The nanobody covers a patch of a flowering-plant thioredoxin centered on the tryptophan beside the active-site cysteines. Nonpolar valine and methionine side chains lie nearby, along with an acidic loop and a helix bearing an arginine.

Target sequence: MGSSLSSSSTGDSSESSRVQAIHSSGEWRNHFNSLKNSSQLIVIDFTATWCGPCKMMAPIFADLAEKFTDVVFVKIDVDELMDVSREFGVQAMPTFVLLKQGKEVDKVVGAKKDELEKKIEMHRTPGC

Starting nanobody: EVQLLESGGGEVQPGGSLRLSCAASGFSVGTTTMSWYRQAPGKQREWVSTITKGGMLFYAESVKGRFTISRDNAKNTLYLQMSSLRAEDTAVYYCAKVVLIRNSRTGELDSIDYWGQGTLVTVKP

Predicted complex (target, then binder):
């Protein structure tokens, strides 16, 4: 491990994000297929480097991931995974898509933290 | 040398329309992620819209349905068609070239942006 690892920037929060970053179509397909048969709620954060509101929501999304340990939190950069972003019809940013068993059950468009938390609570499967 | 020159700003009545242009040189807009940003007096610069190098279109929620980003590759020009303009759209609008980079240490995607000088849009109350 290089000296640039988070050892100089370590607080416990920066090293153990529960948000799963997907960087390729292969990773997405494998992840998606493994969760199709799961009852867990999956929340996808469609984000981008040029999107200020997306950057503002990133720490909020991470906090939600720590709060709802029975929910799978994923982030996808729309420049990296254009086909996935197109598949979900993402046009306004940020967009958070809520999935169960491979199907969209809800969506939050915009940097709306209270709405996102409420919808996660509504759709999560307690006790997972 | 990367150059971006915005034009098309001006004064307009509420509900009116304007088309902003950004003439680019030193690179191809057709193969580059391009963004519009704006900055109102006393406020932070705000993202408005992006067209990715793959041709996907993205909008801030506040402008979705009123603004349309596009490009003309033959003219190497980026556009922002603005309609249904409101007083809160008053700002200096900036064209930006987005250069995506990967942080080799974290694996995270990031960007370096090149900005034009801006064009002023004023929506009269």
């Amino acid at each position: 491990m290089g000296s640039s690892l988070s050892s100089s920037s370590t607080g416990d929060s920066s090293e153990s994000s529960r948000v799963q970053a997907i960087h390729s179509s292969g990773e997405w397909r494998n992840h998606f297929n493994s969760l199709k048969n799961s009852s867990q709620l999956i929340v996808i954060d469609f984000t981008a480097t040029w999107c200020g509101p997306c950057k503002m929501m990133a720490p909020i999304f991470a906090d939600l991931a720590e709060k709802f340990t029975d929910v799978v939190f994923v982030k996808i950069d729309v420049d990296e995974l254009m086909d996935v972003s197109r598949e979900f019809g993402v046009q306004a940013m940020p967009t958070f898509v809520l999935l169960k068993q491979g199907k969209e059950v809800d969506k939050v468009v915009g940097a709306k933290k209270d709405e996102l938390e409420k919808k996660i609570e509504m759709h999560r499967t307690p006790g997972c | 040398e990367v150059q971006l020159l915005e034009s098309g700003g001006g004064e307009v009545q509420p509900g009116g329309s304007l088309r902003l242009s950004c003439a680019a040189s030193g690179f191809s807009v057709g193969t580059t992620t391009m963004s519009w940003y704006r900055q109102a007096p006393g406020k932070q610069r705000e993202w408005v819209s992006t067209i990715t190098k793959g041709g996907m279109l993205f909008y801030a929620e506040s402008v979705k349905g009123r603004f349309t980003i596009s490009r003309d590759n033959a003219k190497n020009t980026l556009y922002l068609q603005m309609s249904s303009l409101r007083a809160e759209d008053t700002a200096v609008y900036y064209c930006a070239k987005v250069v995506l980079i990967r942080n080799s240490r974290t694996g995270e995607l990031d960007s370096i942006d090149y900005w034009g000088q801006g064009t002023l849009v004023t929506v009269k109350p």

All structures here are predicted, and every verdict on binding is computed from them rather than measured. Numbering runs sequentially along each chain, not by an antibody scheme. Substitutions are always in the binder, and each variant is built on and compared with the baseline, the best design so far.

Binder F58 in CDR2 rests against target W50, V78, V90, Q91 and M93. What does F58S do?

Result: It is predicted to weaken binding. Serine retains only target W50, the pose shifts, and binder M56 leaves target M82 and R86. New contacts with target W50 and P53 apparently cannot replace a ring that spans this largely nonpolar patch.

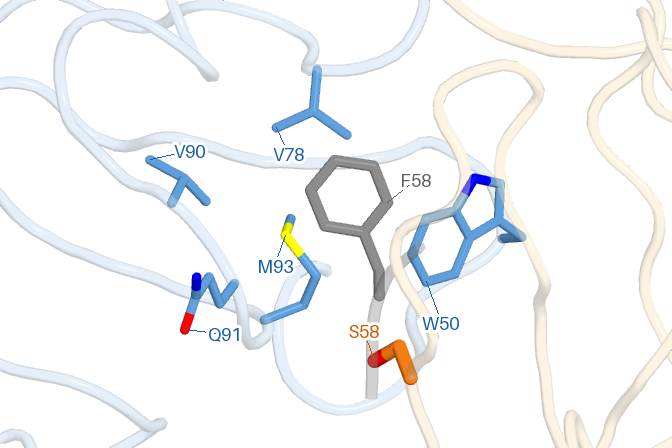
F58S beside target W50, V78, V90, Q91 and M93, with the old side chain gray, the new one orange and target residues blue. Dashes in these pictures mark polar contacts in a single prediction; a bond that most other predictions lack is treated as absent in the text.

Binder L57 in CDR2 only grazes target Q91. How does L57I fare?

Result: The variant outperforms in silico and becomes the baseline. Isoleucine grazes the same residue, so the contacts do not explain the gain.

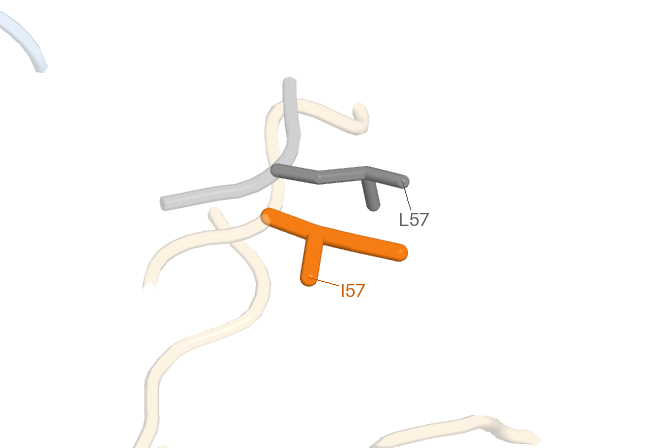
L57I, with no target residue close enough to draw.

Binder M56 in CDR2 lies against S85 and R86 of the target helix. What follows from M56Y?

Result: The substitution is computed to be unfavorable. Tyrosine contacts and hydrogen-bonds to target R86 but gives up S85. The pose shifts, and the backbone of binder G54 loses its hydrogen bond to R86, suggesting that the rigid ring fits this baseline only at a cost.

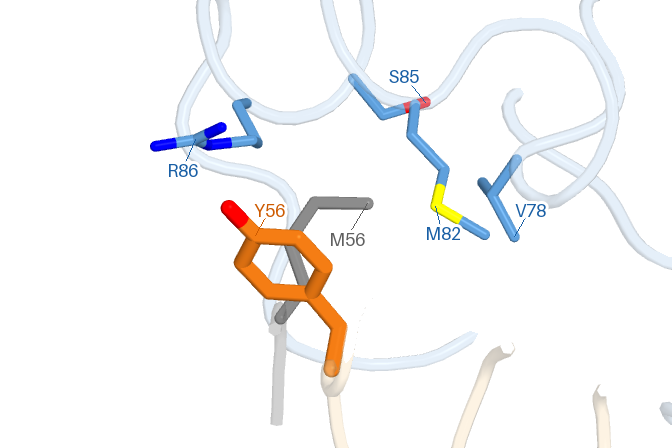
M56Y with target V78, M82, S85 and R86.

Binder G55 in CDR2 brushes target R86, while S111 in CDR3 touches and hydrogen-bonds to target T49. What is expected of G55W+S111T?

Result: The pair is expected to reduce affinity sharply. Tryptophan finds no lasting partner, and threonine only skims target T49. Binder T33 and T52 lose target D79, although binder W47 and Y59 gain contacts around target M93. Bulk in place of glycine may distort CDR2, but neither substitution is tested alone.

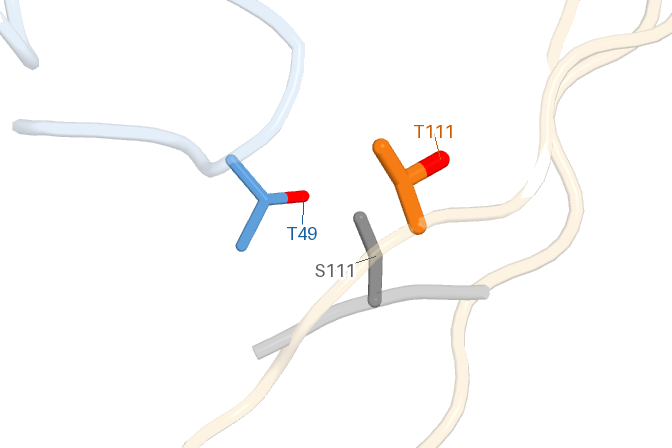
S111T with target T49.

Binder T106 in CDR3 has no consistent contact with the target. Does T106P matter?

Result: It is predicted to be neutral and is not kept. Proline also lacks a partner, and a hydrogen bond from binder R102 to target H23 disappears at no evident cost.

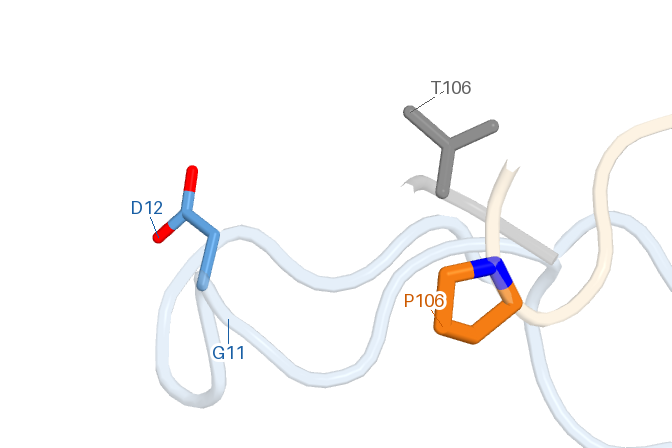
T106P with target G11 and D12.

In CDR3, binder L109 leans on target D77 and E80, and binder S111 hydrogen-bonds to target T49. How does L109I+S111R compare?

Result: It underperforms in silico by a wide margin. Isoleucine only brushes target H23, T49 and E80, while arginine contacts T49 and hydrogen-bonds to its backbone. The salt bridge from binder E108 to target K75 is lost, as is the contact of binder T52 with target D79. The new shapes may unseat the loop, though their separate effects are unknown.

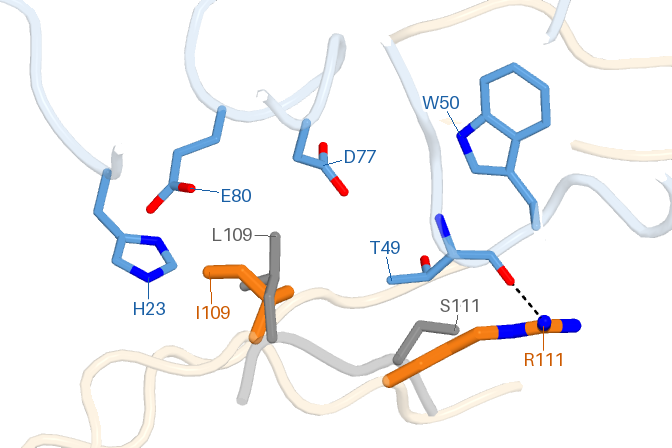
L109I+S111R with target H23, T49, W50, D77 and E80.

Binder M56 meets target S85 and R86, whereas binder T106 has no regular partner. What happens with M56I+T106H?

Result: Binding is predicted to weaken greatly. Isoleucine scarcely reaches target R86, and histidine makes no stable contact. A shorter, branched side chain plausibly loses methionine's reach to the helix, but histidine may share the blame.

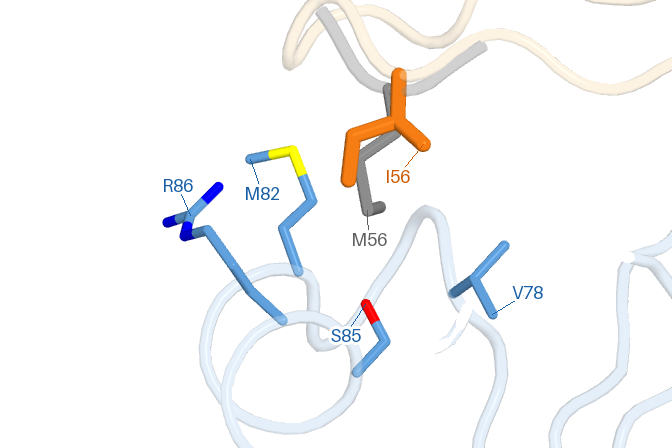
M56I with target V78, M82, S85 and R86.

Binder L109 sets a nonpolar side chain against acidic target D77 and E80. What does L109S change?

Result: Expected affinity stays about level, and the baseline stands. Serine hydrogen-bonds to target E80 and the binder G107 backbone to target H23, while binder L100 loses target T49. Polar gains may offset the lost packing.

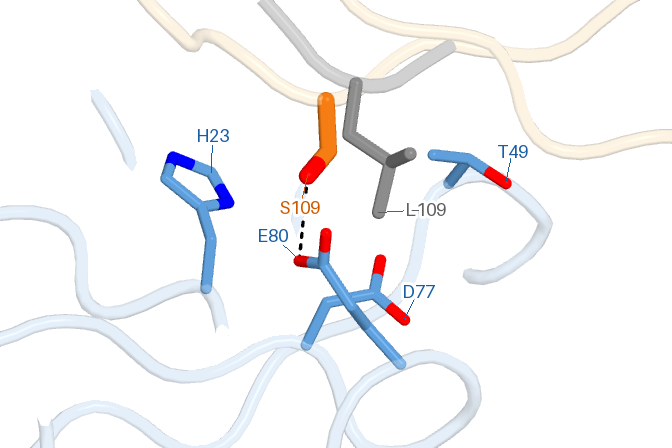
L109S with target H23, T49, D77 and E80.

Binder S111 both touches and hydrogen-bonds to target T49. What comes of removing its side chain with S111G?

Result: The change is computed to be neutral and is not carried forward. Glycine has only marginal contact with target T49, while the binder G107 backbone gains a hydrogen bond to target H23.

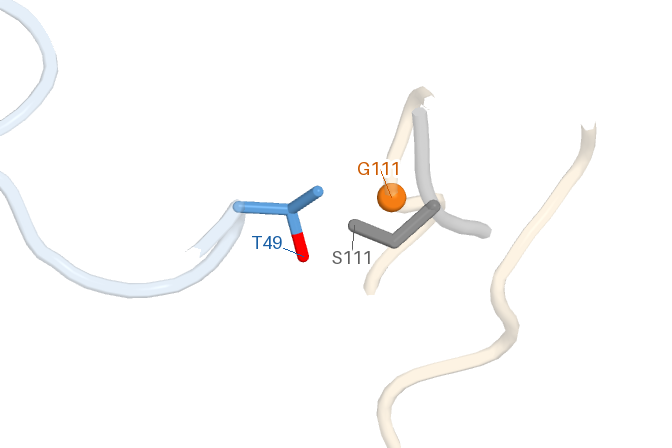
S111G with target T49.

What about S111A, which leaves a methyl group where serine hydrogen-bonds to target T49?

Result: Alanine is predicted to be deleterious. It too only skims target T49. Because glycine gives up the same hydrogen bond without penalty, that loss is an incomplete explanation. Glycine's flexibility, or the accompanying bond to target H23, may provide compensation that alanine lacks.

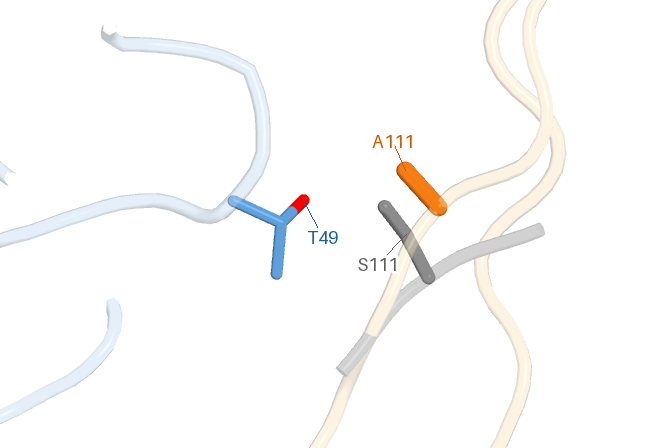
S111A with target T49.

In CDR1, binder T33 contacts and hydrogen-bonds to target D79, and binder S35 grazes target W50. How does T33H+S35T perform?

Result: The pair is expected to enhance affinity and joins L57I in the baseline. Histidine preserves both interactions with target D79 and adds packing against target W50, while T35 has no persistent contact. The pose shifts: binder Y59 forms backbone hydrogen bonds with target Q91 and M93, and binder W47 meets M93. Binder Y37 loses its hydrogen bond to target W50, and binder T52 and K53 leave target D79 and M82, respectively. A polar ring seems well suited to bridging an aspartate and a tryptophan, but its contribution is not isolated.

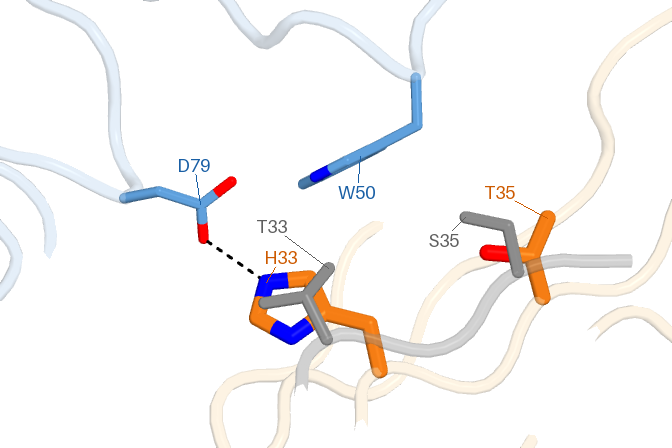
T33H+S35T with target W50 and D79.

In CDR2, binder T50 touches target W50, and binder F58 spans target W50, V78, V90, Q91 and M93. What does enlarging both through T50M+F58W do?

Result: It is computed to be strongly unfavorable. Both positions keep their partners, though binder H33 no longer nestles against target D79. Crowding around target W50 is possible, but the contacts hardly explain so large a drop.

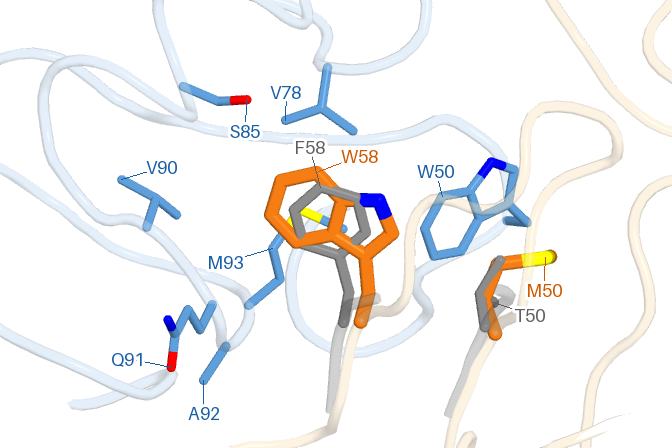
T50M+F58W with target W50, V78, S85, V90, Q91, A92 and M93.

With binder F58 on that same patch and S111 hydrogen-bonded to target T49, what is the effect of F58R+S111D?

Result: The variant underperforms badly in silico. Its placement on the target is too uncertain for contacts to be assigned. Burying a charge among nonpolar residues is probably costly, and aspartate may be repelled by the target's acidic loop.

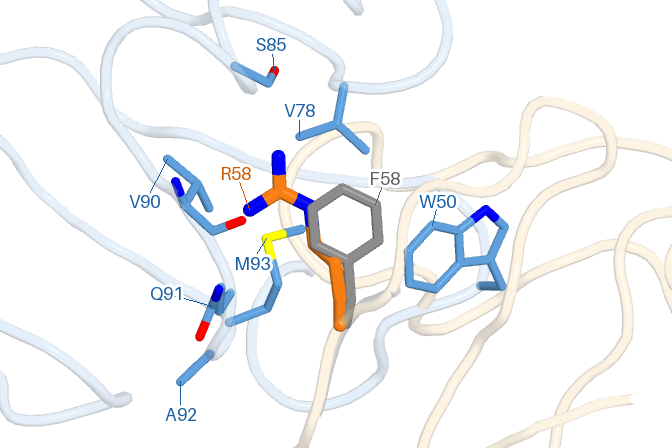
F58R, laid onto the earlier design's pose, with target W50, V78, S85, V90, Q91, A92 and M93.

Binder M56 now rests on target M82, and binder S111 still hydrogen-bonds to target T49. Where does M56Y+S111Y lead?

Result: The pair is predicted to strengthen binding and enters the baseline. Binder Y56 lies against target M82 and R86 and hydrogen-bonds to R86, while binder Y111 covers target T49 and W50. Binder F58 also gains target M82. Since M56Y alone is computed to be unfavorable on an earlier baseline, either Y111 supplies the gain, the shifted pose now accommodates Y56, or the two cooperate.

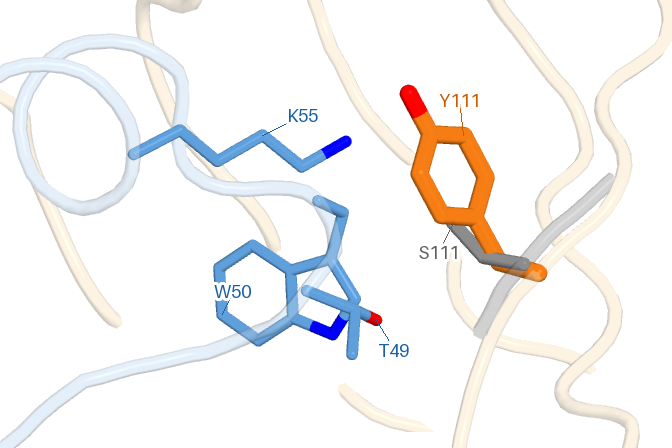
S111Y with target T49, W50 and K55.

Binder I57 skims target Q91, and binder L109 now contacts target T49 and E80. Does I57M+L109S alter the prediction?

Result: Computed binding is essentially unchanged, so neither is kept. Methionine still only skims target Q91, and serine just brushes T49 and E80. Leucine's packing at position 109 again appears dispensable.

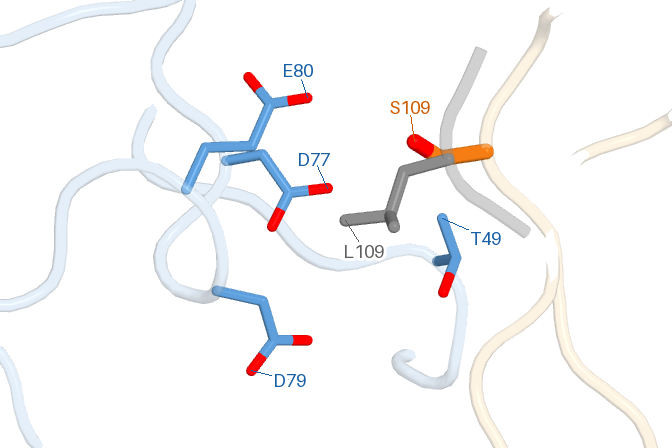
L109S with target T49, D77, D79 and E80.

In CDR3, binder L100 touches target D79, and binder R102 forms a salt bridge with target E80. What does L100I+R102N bring?

Result: The pair is predicted to be neutral, leaving the baseline in place. Isoleucine keeps target D79, which binder L109 now also reaches, while asparagine has no lasting partner. The salt bridge may contribute little, as is common near solvent, or the new packing may mask its loss.

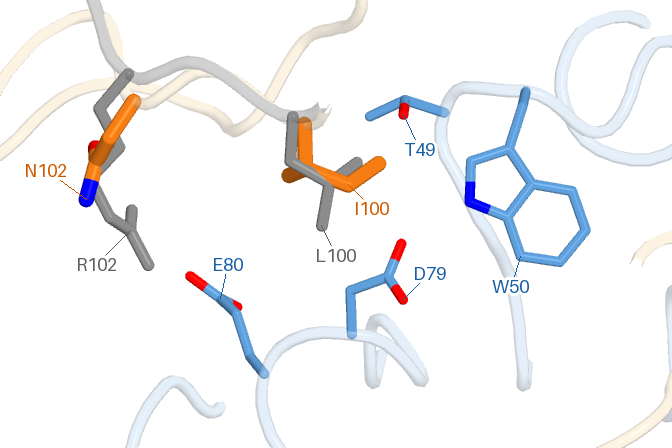
L100I+R102N with target T49, W50, D79 and E80.

The best design overall carries T33H+S35T+M56Y+L57I+S111Y. It far outperforms the start in silico, and its interface is predicted with confidence.

Final sequence: EVQLLESGGGEVQPGGSLRLSCAASGFSVGTTHMTWYRQAPGKQREWVSTITKGGYIFYAESVKGRFTISRDNAKNTLYLQMSSLRAEDTAVYYCAKVVLIRNSRTGELDYIDYWGQGTLVTVKP

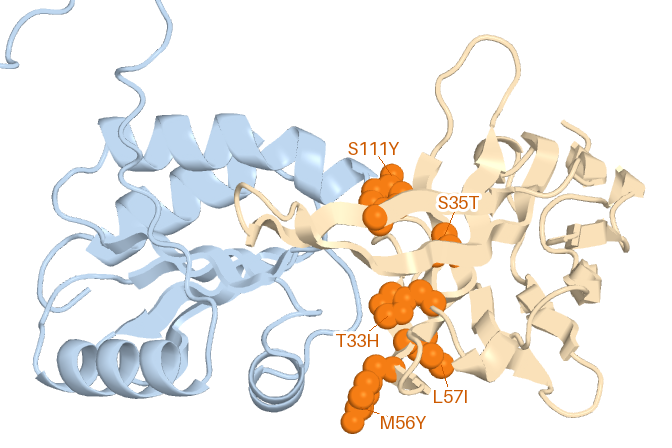
The final complex, with the target pale blue, the binder pale orange and side chains that differ from the start as orange spheres.

The predictions favor a binder that surrounds target W50, here with H33, W47, T50, F58, V98 and Y111. At binder position 58, phenylalanine is the best tested match for the nonpolar patch. Rings with polar groups are favored nearby: histidine at 33 for target W50 and D79, tyrosine at 56 for target M82 and R86, and tyrosine at 111 for target T49 and W50, although each succeeds only as part of a pair. Isoleucine is preferred to leucine at 57 for reasons the contacts leave open.

The modelled interface also includes backbone pairing of binder Y59 with target Q91 and M93, and a salt bridge from binder E61 to target K112, neither probed by substitution. Binder positions 100, 102, 106 and 109 tolerate some changes. The predictions argue against serine at 58 and alanine at 111, and most strongly against the combinations that put charges at 58 and 111, enlarge both 50 and 58, or include tryptophan at 55, isoleucine at 56 or arginine at 111.